# Design review: a nanobody against YojE

A tyrosine near the N-terminus of YojE, a protein from Bacillales, stands out at this site: in the starting model, every CDR of the nanobody touches it, as does the framework. All structures and binding effects here are computed rather than measured, and they may be mistaken.

Target sequence, possibly one domain of the protein: MNNDYAYLLGQYRQLWNNRRLEGTGSAEDILKEAIRRELKDENAHPRARKRVAEKFYLAVKRLTDSDMPNEDKLFLIDMHCQVYEQIRS

Starting nanobody sequence: QVQLQESGGGLVQAGGSLRLSCAASGSTSSIYSTGWYRQAPGKEREFVAAIFSNGITNYRDSVKGRFTISRDNAKNTVYLQMNSLKPEDTAVYYCAARLKRSRSGLAYWGQGTQVTVSS

A model of the two together, with the target as the first chain:
């Protein structure tokens, strides 16, 4: 994969309509934190938050439905799996 | 098929500016992203900036605030405006396009244009 995490962040921002990605650390750390927040539905009101498993499905579906090159879809899906496992542990 | 032609490189003193152009032809509606990469002698090719089909841009940290990528859809041309140039920006700059939903993720590359920043 022809990967720079700065490029991957751009792909993630495109997928989520220019979502502002903030944080400290490397581009990889910023991307993983953005995925974690999305899976935990942290931007929704606590009483309206979806379950992590539902958010995981919606994120994967958004990736598979996108125009992103297939190799990049696979890489980002794998990152979502890694973060999902961390949340569950 | 997509063909890319870079232009705009040259010799400039530190602190100066250059604007690179990447003109695309062929199946340009299939482009998912257009990016700039650079390679200095003895170093690996590195990402500089990209613009995606929906207009989102992203940059290598070391060029943020100095470089701006933009697109003119009518001309099928992507630009890299490089300001406040430093000697460490010296490299061959390559334009690369990646296609929507491509199986391999392979990019189409231009021939490269030399940028030399002297102190």
């Amino acid at each position: 994969m022809n990967n720079d995490y700065a490029y991957l962040l751009g792909q993630y921002r495109q997928l989520w309509n220019n979502r502002r990605l903030e944080g400290t650390g490397s581009a990889e750390d910023i991307l993983k934190e953005a995925i974690r927040r999305e899976l935990k539905d942290e931007n929704a009101h606590p009483r309206a938050r979806k379950r992590v498993a539902e958010k995981f499905y919606l994120a994967v579906k958004r990736l598979t439905d996108s125009d992103m090159p297939n190799e990049d879809k696979l890489f980002l899906i794998d990152m979502h799996c890694q973060v999902y496992e961390q949340i569950r542990s | 098929q997509v063909q890319l032609q870079e232009s705009g490189g040259g010799l400039v003193q530190a602190g100066g500016s250059l604007r690179l152009s990447c003109a695309a032809s062929g199946s340009t509606s299939s482009i998912y992203s257009t990016g700039w990469y650079r390679q200095a002698p003895g170093k690996e090719r590195e990402f500089v900036a990209a613009i995606f089909s929906n207009g989102i841009t992203n940059y290598r940290d070391s060029v943020k605030g100095r470089f701006t990528i933009s697109r003119d859809n009518a001309k099928n041309t992507v630009y890299l405006q490089m300001n406040s140039l430093k000697p460490e920006d010296t490299a061959v700059y390559y334009c690369a396009a990646r296609l929507k939903r491509s199986r391999s993720g392979l990019a189409y590359w231009g021939q490269g244009t030399q940028v030399t920043v002297s102190s």

Numbering is sequential along each chain and follows no antibody scheme. The tyrosine, target Tyr7, shares a helix with Gly10, Gln11, Arg13 and Gln14, which face the binder's CDR2. A target loop, Ser66 to Pro69, runs alongside CDR3 and leads into a helix at Asn70. CDR1 bridges the two regions. Each mutant is built on and compared with the template, meaning the best design so far.

## CDR3 along the Asp67 loop, and the neighbouring CDRs

The binder is first changed by Ser33Val/Arg101Phe, and a large predicted impairment of binding follows. In the template, binder Ser33 hydrogen-bonds to target Tyr7, while binder Arg101 forms a salt bridge with target Asp67 and hydrogen-bonds to the backbone of Asp65 and Ser66. Neither new side chain can make such polar contacts. The mutant has no reliable modelled placement, so the loss cannot be traced to either mutation.

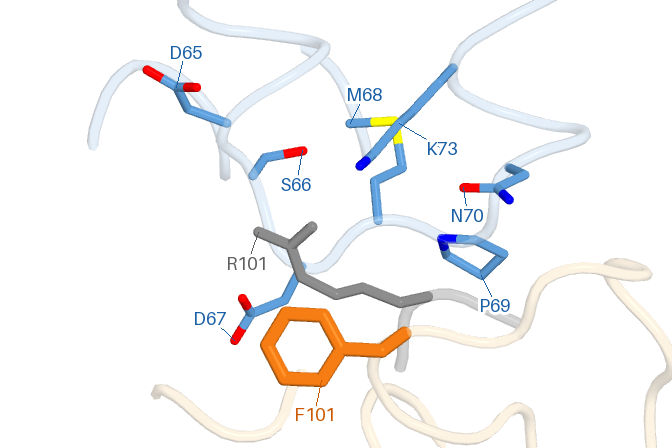
Binder Arg101Phe, with the old side chain in gray, the new one in orange and target residues, including Ser66, Asp67 and Lys73, in blue. Throughout, dashed lines are the polar contacts of just the one model drawn; some don't hold up in repeat predictions, and the text doesn't count them.

Swapped into the template, Gly105Val severely impairs predicted binding. This CDR3 glycine only grazes target Pro69 and Glu71, yet with valine the complex is no longer modelled with confidence. The loop may need glycine's backbone freedom, or may lack room for a branched side chain.

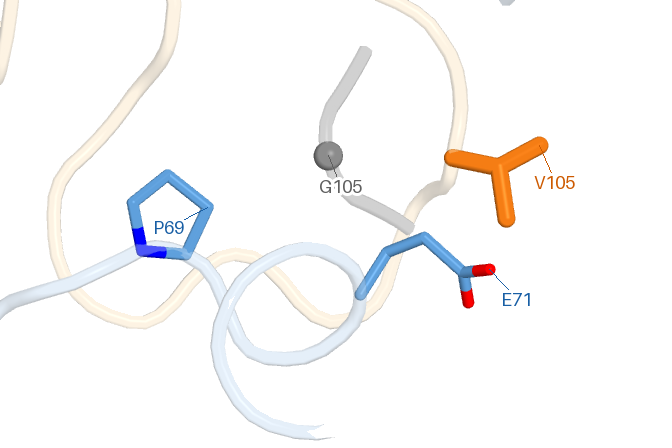
Binder Gly105Val beside target Pro69 and Glu71.

The Ile56Tyr/Arg101Asp mutant is predicted to be affinity-reducing. Binder Ile56, in CDR2, rests against target Arg13, Gln14 and Asn18, where tyrosine would need more space. Aspartate at binder position 101 would face the like charge of target Asp67. Either could hurt, but the mutant's position is too uncertain to tell.

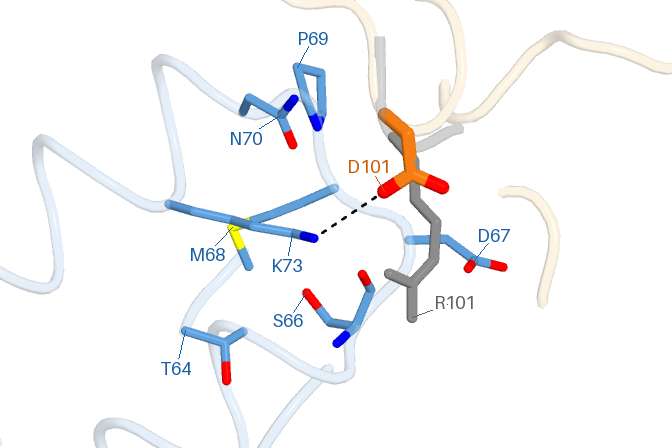
Binder Arg101Asp with target Ser66, Asp67 and Lys73 among its neighbours.

Carrying Lys100Ser/Arg101Ala, the binder is expected to bind far less well than the template. Both original CDR3 residues lie against target Asp67, and shortening them removes contact surface and positive charge beside that acid. This may be why no dependable binding arrangement emerges.

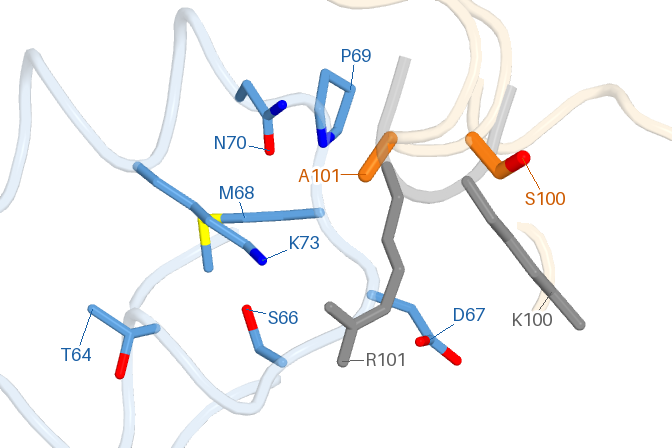
Binder Lys100Ser/Arg101Ala opposite the target stretch from Ser66 to Asn70.

## The helix face from Tyr7 to Gln14, with positions 100 and 101

Computed against the template, Ser33Val alone is negative for binding. The valine still touches target Tyr7 but has no hydroxyl to hydrogen-bond with it. Binder Ala50 also leaves Tyr7, and binder Asn54 loses its bond to the backbone of target Gln14. Binder Arg98 gains contact with target Pro69 and a salt bridge to Asp72, which apparently do not compensate in this template.

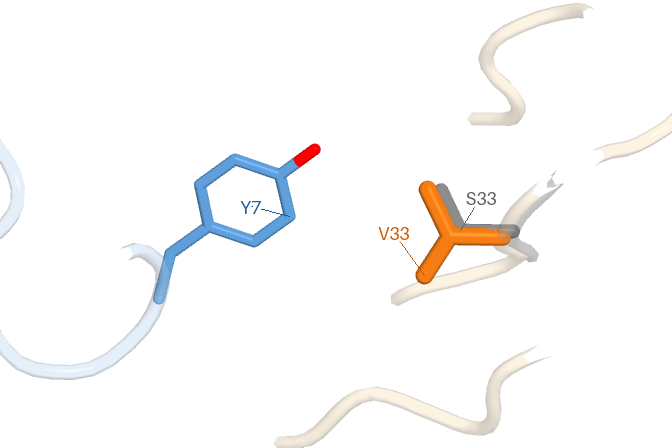
Binder Ser33Val next to target Tyr7.

The binder is next changed by Ile56Glu/Arg101Tyr, and predicted binding falls sharply. Glutamate might seem a match for target Arg13, but it replaces a hydrophobic side chain lying along Arg13 and Gln14. Tyrosine gives up the salt bridge to target Asp67. Without a trustworthy model of the complex, these possible costs remain unresolved.

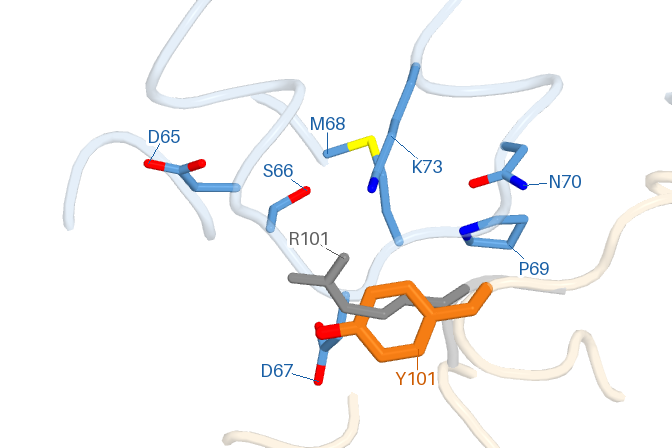
Binder Arg101Tyr near target Asp65, Ser66, Asp67 and Lys73.

Introduced into the template, Asn58Glu/Arg101Phe boosts predicted binding. In CDR2, Asn58 hydrogen-bonds to target Arg13 and the backbone of Ala6; Glu58 instead forms a salt bridge with Arg13 and lies against Leu9 and Gly10. Binder Phe101 gives up arginine's salt bridge but rests on target Ser66 and Asp67, keeps the backbone-to-backbone bond with Asp67, and removes a positive charge close to target Lys73.

Nearby, the backbones of binder Ser53 and Asn54 now bond to target Gln14, while binder Tyr32 loses its bond to that residue. Better charge matching is a plausible explanation, though neither mutation is tested alone. This mutant becomes the template.

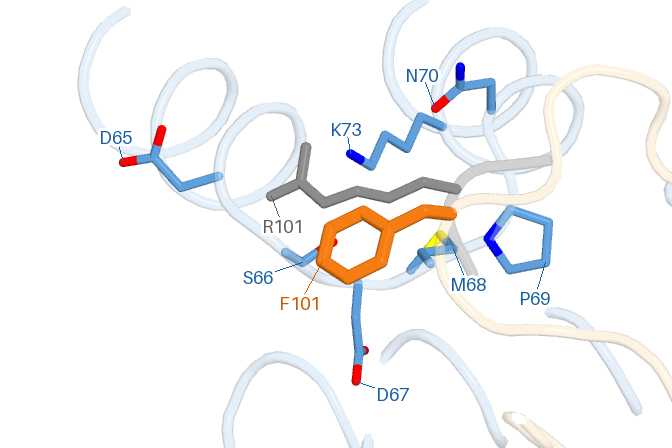
Binder Arg101Phe alongside target Asp65 to Asn70 and Lys73.

The Lys100Tyr mutant is classed as strongly affinity-reducing in the prediction. Binder Lys100 lies against target Asp67, and tyrosine in its place leaves the nanobody without a convincing placement. A flexible, positive side chain probably suits this acidic spot better than a rigid, neutral ring.

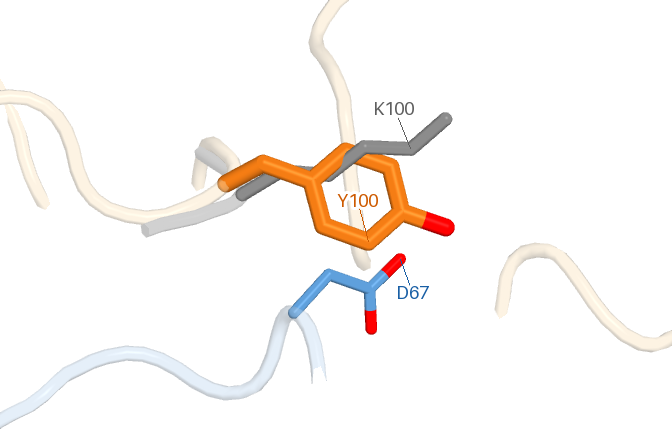
Binder Lys100Tyr, overlaid on the template's pose, beside target Asp67.

With Phe52Asp/Phe101Asn, the binder is greatly impaired in modelled binding relative to the template. Binder Phe52 covers target Tyr7, Gly10, Gln11 and Gln14, where glycine's lack of a side chain lets a ring approach the helix closely. Aspartate would put a charge there, while asparagine removes the other ring from target Ser66 and Asp67. No clear complex results, and both mutations may contribute.

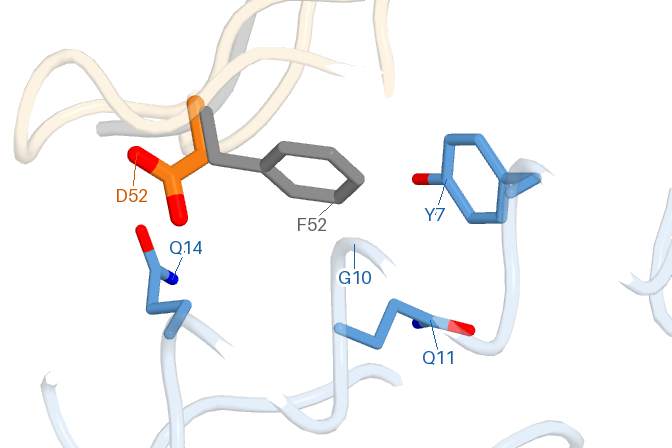
Binder Phe52Asp, overlaid on the template's pose, with target Tyr7, Gly10, Gln11 and Gln14.

## Around Gln11, between helix and loop

Compared with the template, Tyr32Gln has a positive computed effect on binding. In CDR1, Tyr32 hydrogen-bonds to target Gln11 and leans on Asp67, Met68 and Pro69. Glutamine keeps the Gln11 bond and adds one to Asp67, so its flexible amide may link helix and loop more comfortably. Binder Arg98 and Ser102 gain contact with target Pro69, although binder Ser33 and Ala50 draw away from target Tyr7. The mutation is carried forward.

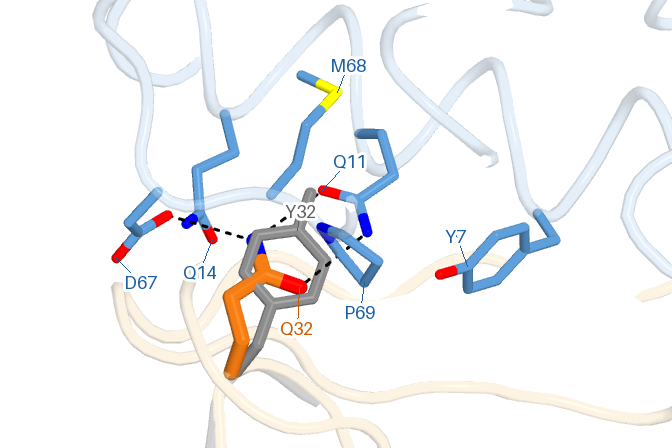
Binder Tyr32Gln among target Gln11, Gln14, Asp67, Met68 and Pro69.

Changing the binder by Phe52Val/Phe101Tyr brings a large predicted loss of binding. Valine stays hydrophobic but is probably too small to cover target Tyr7, Gly10 and Gln11 as phenylalanine does. Tyrosine adds just a hydroxyl near target Ser66 and Asp67. Position 52 is the likelier cause on chemical grounds, but the mutations are not separated and the mutant cannot be placed reliably.

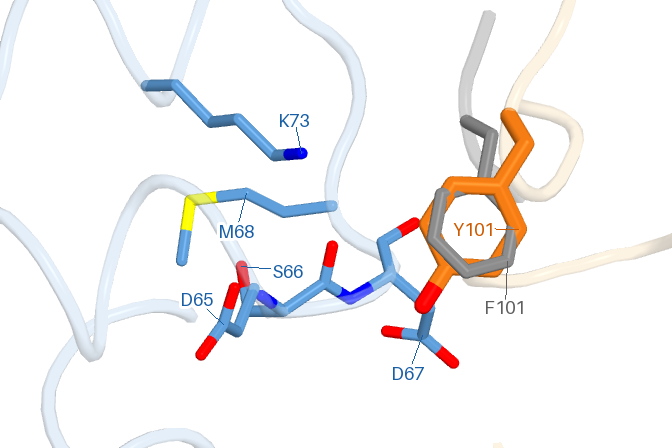
Binder Phe101Tyr, overlaid on the template's pose, near target Ser66, Asp67 and Lys73.

## The Pro69 and Asn70 edge

Placed in the template, Ser102His impairs predicted binding. This CDR3 residue keeps its backbone bond to the backbone of target Asn70 but loses serine's contact with Pro69. The larger ring seems unable to tuck in where serine fits.

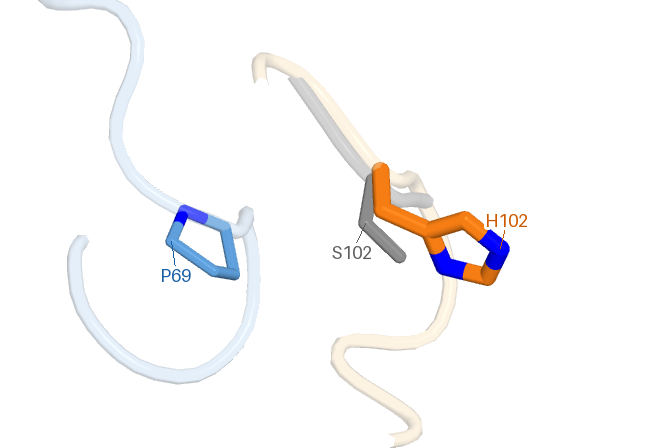
Binder Ser102His beside target Pro69.

The prediction classes Arg98Asp/Arg103Glu as a strongly affinity-reducing mutant. Binder Arg98 contacts target Tyr7 and Pro69, whereas binder Arg103 scarcely reaches target Asn70. Reversing both charges makes CDR3 much more negative near target Asp67, Glu71 and Asp72. Repulsion is a reasonable inference, though there is no well-defined complex to confirm it.

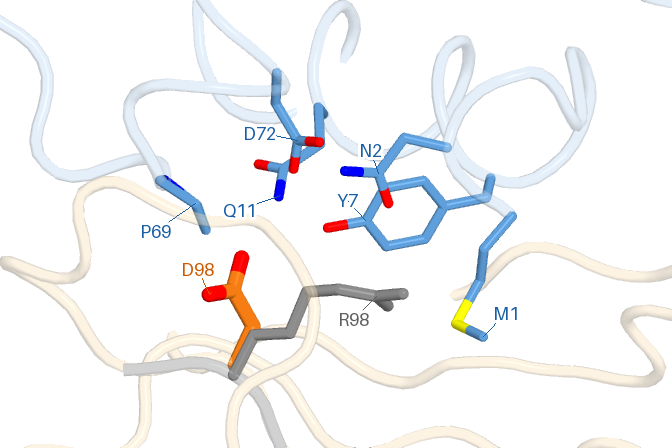
Binder Arg98Asp, overlaid on the template's pose, with target Tyr7, Pro69 and Asp72.

Bearing Ile56Asp/Ser102Thr, the binder falls far below the template in expected binding. Aspartate removes isoleucine's hydrophobic surface from target Arg13, Gln14 and Asn18, and threonine adds a branch beside target Pro69 and Asn70. The placement is again uncertain, as with the other Ile56 replacements, each of which also comes with a second mutation.

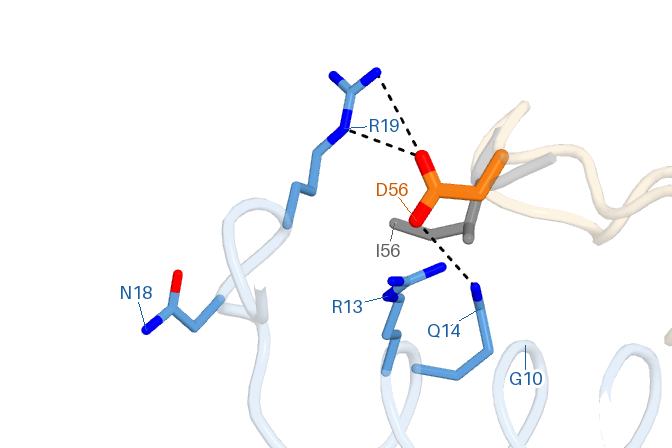
Binder Ile56Asp facing target Arg13, Gln14, Asn18 and Arg19.

## The target's N-terminus and Tyr7

Computed against the template, Ser33Val/Ala107Asp is positive for binding. Beforehand, binder Ser33 only brushes target Tyr7, and Ala107 in CDR3 has no consistent partner. Now Val33 lies against target Tyr7 and Met1, and binder Asp107 and Ala96 also meet Met1. Binder Gln32 loses its hydrogen bond to target Asp67, and binder Arg98 leaves Tyr7. The pair joins the template.

Ser33Val is unfavourable in the starting design, so context matters. Here the serine has already lost its bond to target Tyr7, which may make it cheaper to replace, but Asp107 could equally account for the difference.

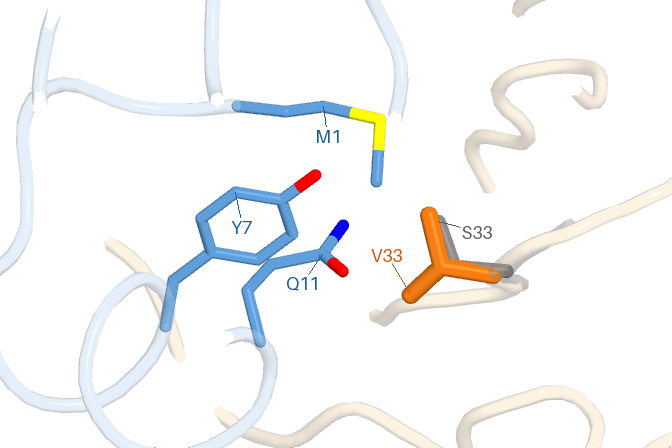
Binder Ser33Val with target Met1, Tyr7 and Gln11.

## The side chains around Asp67

The binder is changed by Lys100Gly/Phe101Gly, and weaker predicted binding follows. Gly101 keeps the backbone bond to target Asp67, but the side-chain packing on Ser66 and Asp67 largely disappears. Binder Gln32 also loses contact with Asp67, and binder Ser102 its backbone bond to target Asn70. Adjacent glycines may loosen CDR3 as well as shrink its surface.

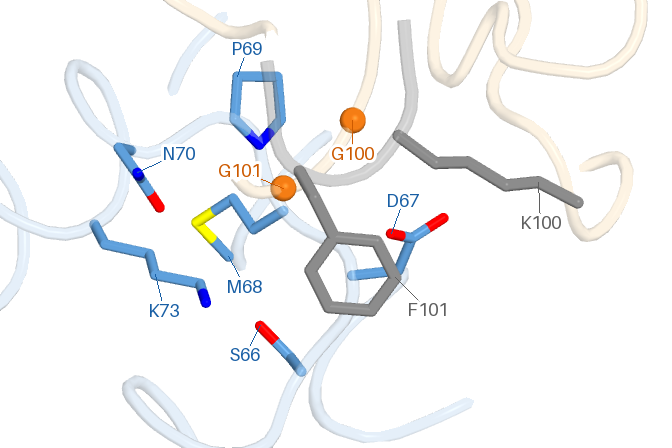
Binder Lys100Gly/Phe101Gly along target Ser66 to Asn70.

Swapped into the template, Gln32Arg greatly impairs modelled binding. The arginine keeps the hydrogen bond to target Gln11, gains a salt bridge with Asp67, and touches Gln14 and Met68 in place of Pro69. Meanwhile, binder Ser53 and Asn54 lose their backbone bonds to target Gln14. The long side chain may disturb that part of the helix, though the contacts do not fully explain so large a loss.

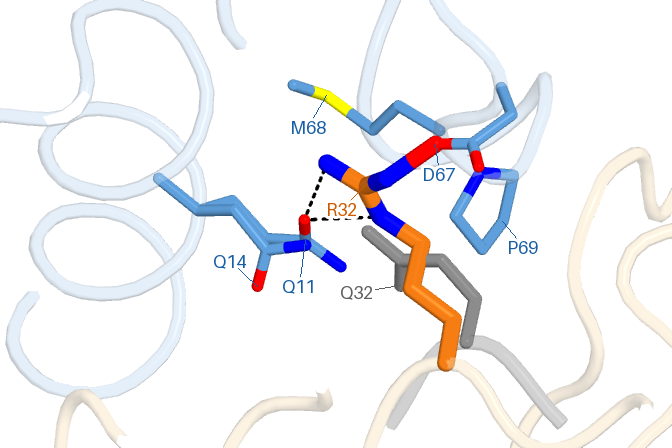
Binder Gln32Arg among target Gln11, Gln14, Asp67 and Met68.

## The whole interface

The best design carries Tyr32Gln/Ser33Val/Asn58Glu/Arg101Phe/Ala107Asp. It is predicted to bind far better than the starting nanobody, and its interface is modelled with confidence.

Final sequence: QVQLQESGGGLVQAGGSLRLSCAASGSTSSIQVTGWYRQAPGKEREFVAAIFSNGITEYRDSVKGRFTISRDNAKNTVYLQMNSLKPEDTAVYYCAARLKFSRSGLDYWGQGTQVTVSS

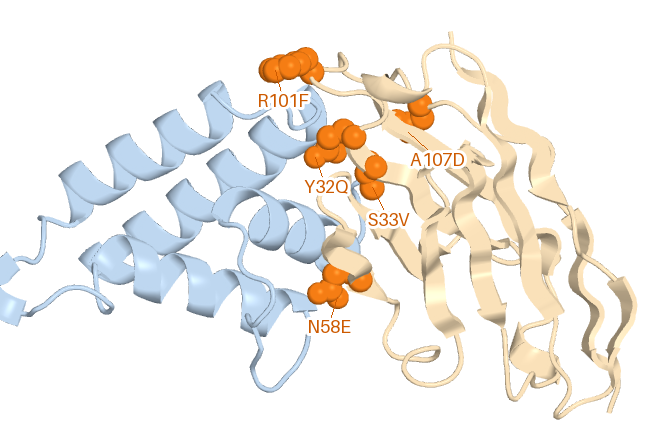
The final complex, with the target in pale blue, the binder in pale orange and side chains that differ from the start as orange spheres.

On the target's Tyr7 helix, the predictions favor hydrophobic cover with polar contacts at its edge. Binder Phe47 and Phe52 meet target Tyr7, binder Ile56 lies along target Arg13 and Gln14, and binder Glu58 pairs with Arg13. The CDR2 backbone bonds to target Gln14. At binder position 32, neutral glutamine is preferred to tyrosine or arginine as the partner for target Gln11. With that glutamine present, binder Val33 and Asp107 are favored as a pair around target Met1.

Along the target's loop, the predictions favor a CDR3 whose backbone bonds to Asp67 and Asn70. It carries lysine at 100, phenylalanine at 101 (supported only together with Glu58), a small serine at 102 and glycine at 105. Binder Arg98 supplies positive charge, forming salt bridges with target Glu71 and Asp72 in the final model.

Single mutations argue against arginine at binder position 32, tyrosine at 100 and added bulk at 102 or 105. Paired mutations argue, less specifically, against shrinking Phe52, replacing Ile56, stripping the side chains from 100 and 101, or putting acids at 98, 101 and 103, near the target's own acidic patch.